# Substitutions in a nanobody directed at an MD-2-related lipid-recognition protein

The target was the MD-2-related lipid-recognition domain-containing protein from Rhipicephalinae.

Target sequence: MTGEQDPTVQVTNVTIRNAKLGEKMTIDTAFKITEPLDADPVLYVSFARPDGTELQCPDYISHCELKLCEGTKIDELQLSREWHNKCPILAGDYTTHVSVRLLDMKSSEEFIGNGSVVVTFNIGNGGEIVDWVYFTVYVEE

Starting nanobody, numbered sequentially along the chain: QLQLVESGGGLVQAGGSMRLSCAASRNSTFFARGWHRQAPGKQRELVAKINLKGTKYADSVKGRFTISRDNTKNTVYLQMNSLKVEDTAVYYCAAEDLETGETYWGQGTQVTVSS

Here is the predicted structure of the unmutated complex.
């Protein structure tokens, strides 16, 4: 957040590819972790529209929950490549690759559609959220 | 344009409690919300922030301060308990537009903790 002195997670670069309904969107981030994560850390990916509407997870495979350590899903193995899918995740600089399958549910307003969507990466550790980062994605039809 | 209005500041004895409010001029659910403070001669620092899933606090206030929000009133609160002289500062609420990254600030409200 602007003016935050010691964020637990600090994003320095974001690259988003293939943000299109029915496709697999990828989000590559460069980020800094300021304290080790060692208590069953989880990435929660959430979606909202600019008007404040919360959206359901469009990815049936990951359910927008990704173990940062000891995950067995392909997406979790790709995400955790730089720390070898093992805890503790030491403080330091990392890159990560997140995939979100944008299921196209044309008949429901609670699901992601085309247009501006805010994606939030919420970092869980020890059963509580310890920090988050967010960025805007324009989803194409 | 988003406008933010703080209220609730003033003078309080050490060990006392105070609640700050920050009302937004329109729907602010889609903004990252937070409280910052600036003591004389010091840099502005984050006190607390809140999103839909969680909260985070500065170490100096953890366990004493609680951030909360009421989206139906577009208002964010800071409950400050066990106040210390070191908490004396101007408190600013902030809202960061999640779509544009633009940050809006309130005018600030003075909190003075006397011994």
């Amino acid at each position: 957040m602007t003016g935050e002195q010691d964020p637990t997670v600090q994003v320095t670069n974001v690259t988003i590819r293939n943000a299109k309904l029915g496709e697999k969107m990828t989000i590559d981030t460069a980020f800094k972790i300021t304290e080790p994560l060692d208590a069953d850390p989880v990435l929660y990916v959430s979606f909202a529209r600019p008007d404040g509407t919360e959206l359901q997870c469009p990815d049936y495979i990951s359910h927008c929950e990704l173990k940062l350590c000891e995950g067995t899903k392909i997406d979790e193995l790709q995400l955790s490549r730089e720390w070898h899918n093992k805890c503790p995740i030491l403080a330091g600089d990392y890159t990560t690759h997140v995939s979100v399958r944008l299921l196209d549910m044309k008949s429901s307003e609670e699901f992601i559609g085309n247009g501006s969507v805010v994606v939030t990466f919420n970092i869980g550790n020890g059963g509580e959220i310890v920090d988050w980062v967010y960025f805007t994605v324009y989803v194409e039809e | 344009q988003l406008q933010l209005v703080e209220s609730g500041g003033g003078l309080v004895q050490a060990g006392g409690s105070m609640r700050l409010s920050c009302a937004a001029s329109r729907n602010s659910t889609f903004f990252a919300r937070g409280w910052h403070r600036q003591a004389p001669g010091k840099q502005r620092e984050l006190v607390a922030k809140i999103n839909l899933k969680g909260t985070k606090y500065a170490d100096s206030v953890k366990g004493r301060f609680t951030i909360s929000r009421d989206n139906t009133k577009n208002t964010v609160y800071l409950q400050m308990n066990s106040l210390k002289v070191e908490d004396t500062a101007v408190y600013y609420c902030a809202a960061e537009d999640l779509e544009t990254g633009e940050t809006y600030w309130g005018q600030g409200t003075q909190v003075t903790v006397s011994s």

All structures and outcomes described here were computed, and none was tested experimentally.

## 1. F30E

In CDR1, F30 lay against target R49, P50, G52 and V118. The F30E variant was predicted to leave the binder better able to bind the target. E30 touched only target D51, whose backbone gained a hydrogen bond from binder T29, while binder E96 lost contacts with target T2 and Y134. A polar side chain may have let the loop settle more favorably. F30E was carried forward.

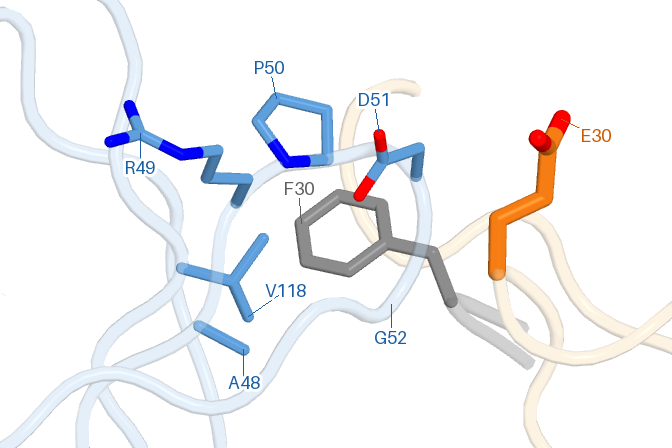
F30E, with the old side chain in gray, the new one in orange, and target residues including P50, D51 and V118 in blue. Dashes in these pictures mark polar contacts in a single prediction; only those that persist from model to model count as bonds in the text.

## 2. K49V/N51W

In CDR2, K49 formed salt bridges with target E4 and D131, N51 hydrogen-bonded to target N122, and both touched target W132. In the K49V/N51W variant, the modelled interaction was greatly weakened. The binder shifted, bringing W51 against target V118, W132 and Y134. This hydrophobic contact apparently could not replace the lost polar bonds, although neither substitution was isolated.

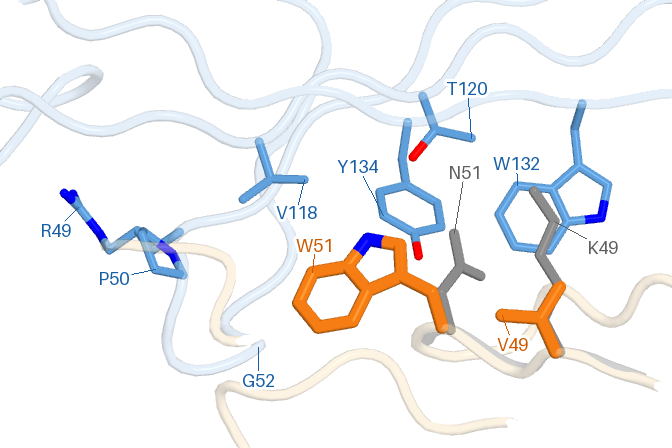
K49V/N51W near target V118, W132 and Y134, with the earlier binder superposed on the new pose.

## 3. K56H/E99N/T103Y

Binder K56 paired with target E4 and D131, E99 hydrogen-bonded to target S116 and T136, and T103 to target T2. When assessed, K56H/E99N/T103Y was predicted to bind far less strongly than the best design so far. It could not be placed reliably on the target. Loss of the lysine's salt bridges was a plausible cause, but the three effects could not be separated.

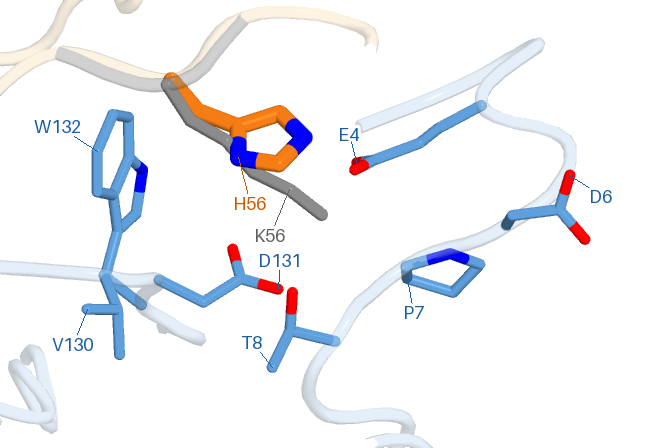
K56H near target E4, T8, D131 and W132, with the variant superposed on the earlier pose.

## 4. K53V

In CDR2, K53 rested against target N122 and I129. Predicted affinity worsened sharply with K53V, and no dependable binding arrangement emerged. The short, branched valine may have lacked the reach of lysine in this setting.

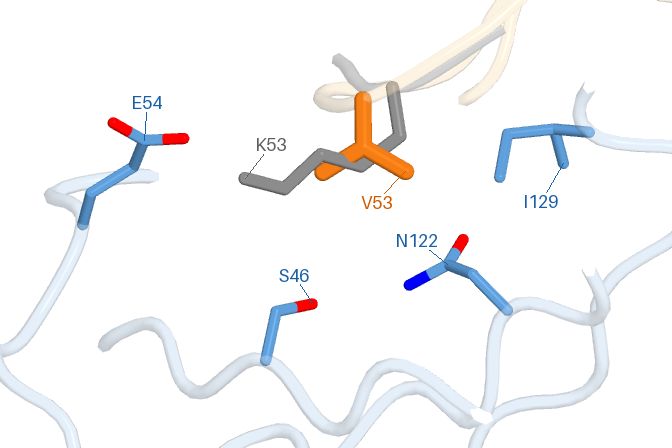
K53V beside target S46, E54, N122 and I129.

## 5. E30Y/A32F

Binder E30 touched target D51, while A32 only grazed target M1 and Y134. Once E30Y/A32F was introduced, the binder was computed to hold the target more tightly. Y30 made no lasting contact, but F32 lay against target T120, W132 and Y134. The ring probably filled space that alanine had left over these strands, although its contribution was not isolated. Both substitutions were carried forward.

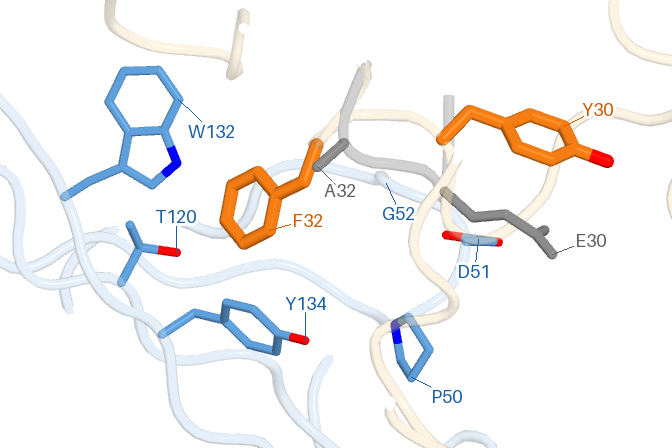
E30Y/A32F with target D51, T120, W132 and Y134.

## 6. K53V with Y30 and F32

In the updated binder, K53 touched target Y44 as well as N122 and I129. With K53V, the binder was expected to bind much less tightly. V53 retained only target N122, and binder K56 lost a hydrogen bond to the backbone of target D6. The shorter side chain seemed to give up contact without adequate compensation elsewhere.

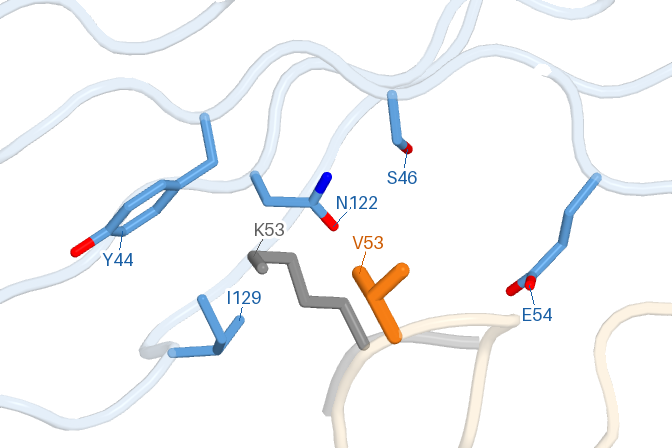
K53V beside target Y44, N122 and I129.

## 7. K49H

Binder K49 bridged target E4 and D131 and touched target M1 and W132. The K49H variant was predicted to leave the binder far less able to bind, and its position on the target was uncertain. Histidine, shorter and mostly uncharged at neutral pH, was probably a poor partner for two carboxylates.

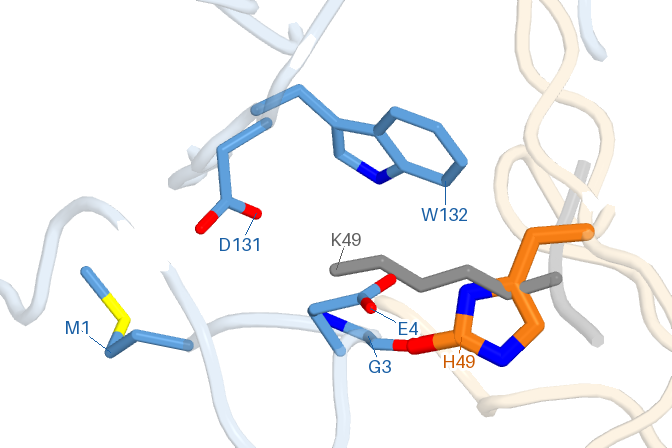
K49H among target M1, E4, D131 and W132.

## 8. R33E

In CDR1, R33 made only glancing contact with target M1. In the R33E variant, the modelled interaction was roughly preserved. E33 remained just as peripheral, although binder K53 gained a salt bridge with target E54. Tolerance of a charge reversal suggested that this side chain contributed little. The substitution was not retained.

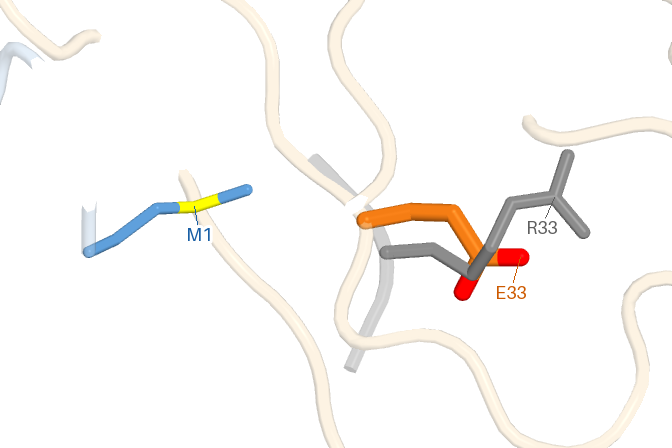
R33E beside target M1.

## 9. K49N

K49N put a neutral amide in place of the lysine that paired with target E4 and D131. This variant was predicted to bind far less strongly than the best design so far. N49 still touched target W132 but formed neither salt bridge, and binder K56 also lost contacts. Polarity alone thus appeared insufficient without lysine's charge and length.

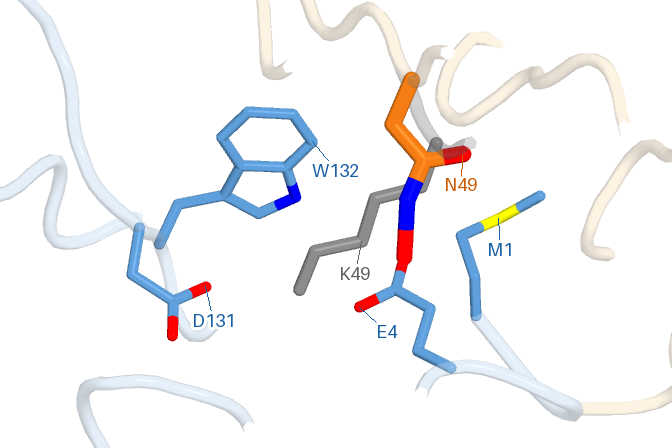
K49N among target M1, E4, D131 and W132.

## 10. A94M/E99M

In CDR3, A94 brushed target M1 and E99 rested on target P50. Computed affinity fell steeply with A94M/E99M. M94 found no stable partner, whereas M99 reached target P50, S116 and T136. However, binder K49, L52 and T103 lost interactions with target M1, E54 and T2, respectively. The methionines may have disturbed the wider fit, though the contacts did not reveal which was responsible.

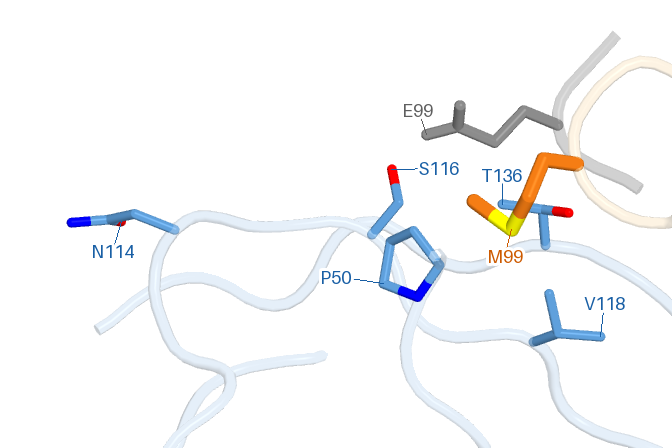
E99M near target P50, S116 and T136.

## 11. N51F

Binder N51 hydrogen-bonded to target N122 and lay against target W132. Once N51F was introduced, the binder was predicted to bind much more loosely. F51 still met the tryptophan but lost the hydrogen bond, the binder shifted, and its K49 no longer paired with target E4. As with W51, a bulky ring seemed ill suited to this polar site.

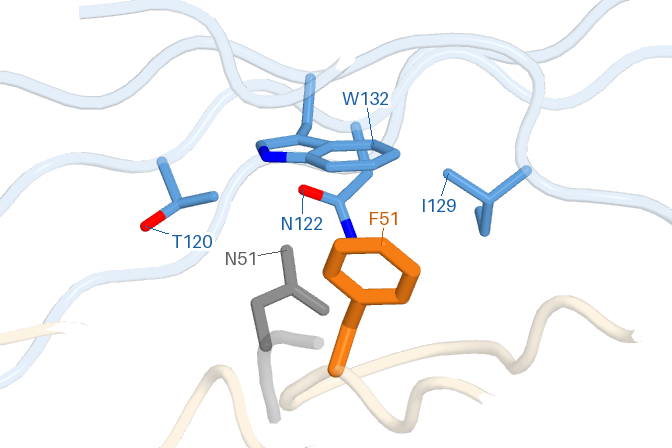
N51F with target T120, N122, I129 and W132.

## 12. F32L/N51D/G54A

Binder F32 contacted target T120, W132 and Y134, N51 bonded to target N122, and G54 skimmed target I129 and W132. With F32L/N51D/G54A, the binder was expected to bind far less tightly. A54 made fuller contact than glycine had, but L32 had no persistent partner and D51 lacked the hydrogen bond. Either loss could have outweighed the added methyl contact.

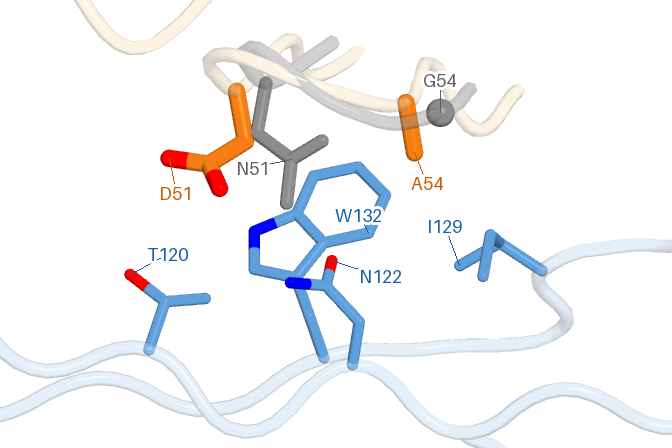
N51D/G54A near target N122, I129 and W132.

## 13. K53V/L98V/T103I

Binder K53 touched target Y44, N122 and I129, L98 lay on target V118 and Y134, and T103 hydrogen-bonded to target T2. The K53V/L98V/T103I variant was predicted to leave the binder better able to bind. V98 kept leucine's contacts, including a backbone hydrogen bond to target T136, and added target P50. I103 exchanged threonine's hydrogen bond for nonpolar contact with target T2, while V53 scarcely reached the target.

Because K53V alone had been strongly unfavorable in the same background, the gain probably depended on one or both CDR3 substitutions, perhaps through a closer hydrophobic fit. All three were carried forward.

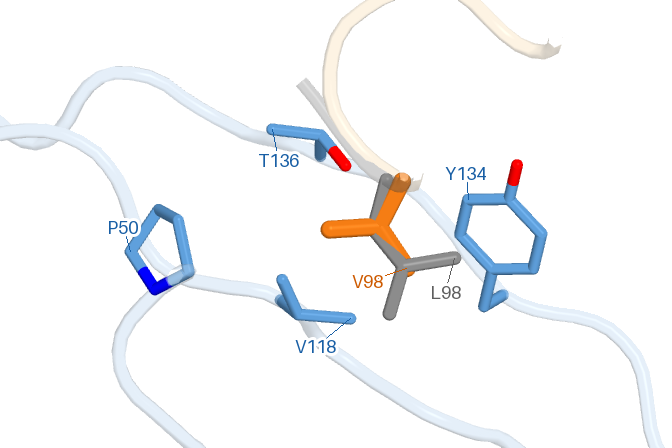
L98V with target P50, V118, Y134 and T136.

## 14. S28D/K49H/T55V

Binder S28 lay at the edge of the target's P50–G52 loop, K49 bridged target E4 and D131, and T55 grazed target I129 and W132. In the S28D/K49H/T55V variant, the computed interaction was greatly weakened. D28 and V55 stayed marginal, H49 kept only target W132, and binder K56 lost its hydrogen bond to target T8. The missing salt bridges were the likeliest cause, consistent with the earlier replacements of K49.

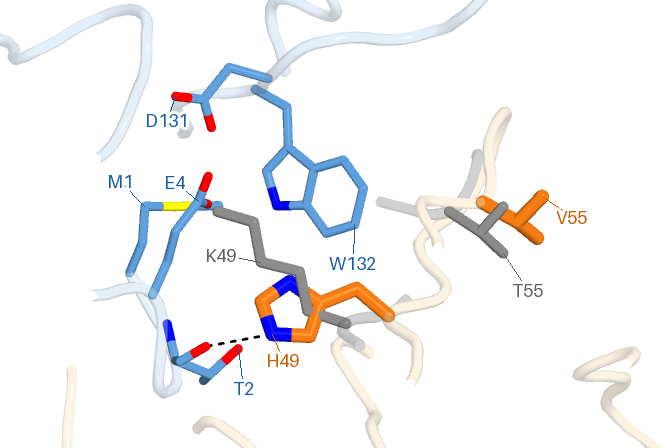
K49H/T55V near target E4, D131 and W132.

## 15. S28T/F32W

Binder S28 lightly touched the target's P50–G52 loop, and F32 now rested against target M1 and Y134. The S28T/F32W variant was predicted to bind far less strongly than the best design so far. T28 met target D51, but W32 held no consistent contact, and binder E96 lost its hydrogen bond to the backbone of target T2. Tryptophan may have been too large, although it was not examined alone.

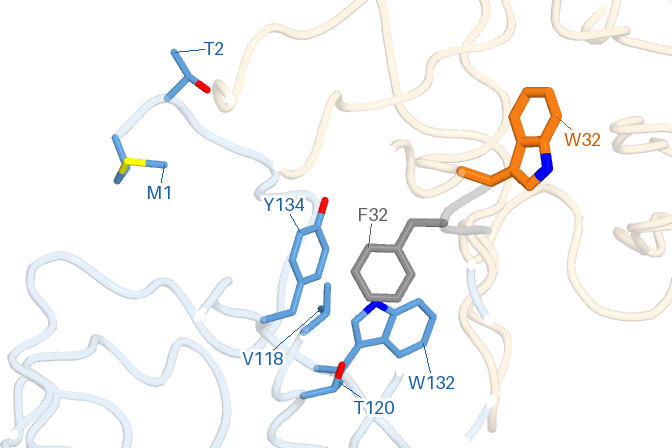
F32W near target M1, T2, W132 and Y134.

## The resulting design and the target's preferences

The best design overall was variant 13, which carried F30Y/A32F/K53V/L98V/T103I. It was predicted to bind far better than the starting nanobody, and its interface was modelled with confidence.

Final sequence: QLQLVESGGGLVQAGGSMRLSCAASRNSTYFFRGWHRQAPGKQRELVAKINLVGTKYADSVKGRFTISRDNTKNTVYLQMNSLKVEDTAVYYCAAEDVETGEIYWGQGTQVTVSS

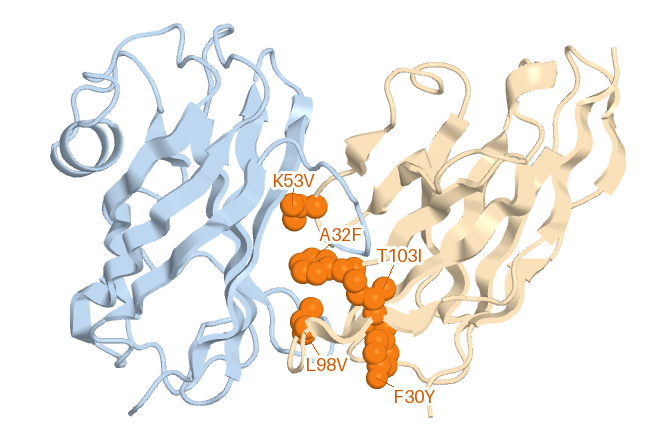
The final complex, with the target in pale blue, the binder in pale orange, and side chains that differ from the start as orange spheres.

The predictions favored a binder that preserved the polar contacts of CDR2. Position 49 called for a long, positively charged side chain to pair with target E4 and D131. Binder K56 shared those partners, though it was replaced only in combination. Position 51 was best served by a small amide that could hydrogen-bond to target N122.

Around this core, the predictions favored hydrophobic side chains of suitable size: phenylalanine at position 32 against target Y134, valine at 98 against target P50, V118 and Y134, and isoleucine at 103 against target T2. Each arrived with other substitutions, so individual credit remained uncertain. Binder H36 and E96 also bonded to target T2 but were never varied, while positions 30 and 33 tolerated quite different chemistries.

The predictions argued against removing the charge at binder position 49, placing a large ring at 51, or shortening K53 to valine without the accompanying CDR3 substitutions. Less conclusively, they also disfavored leucine or tryptophan at 32 and the paired methionines at 94 and 99.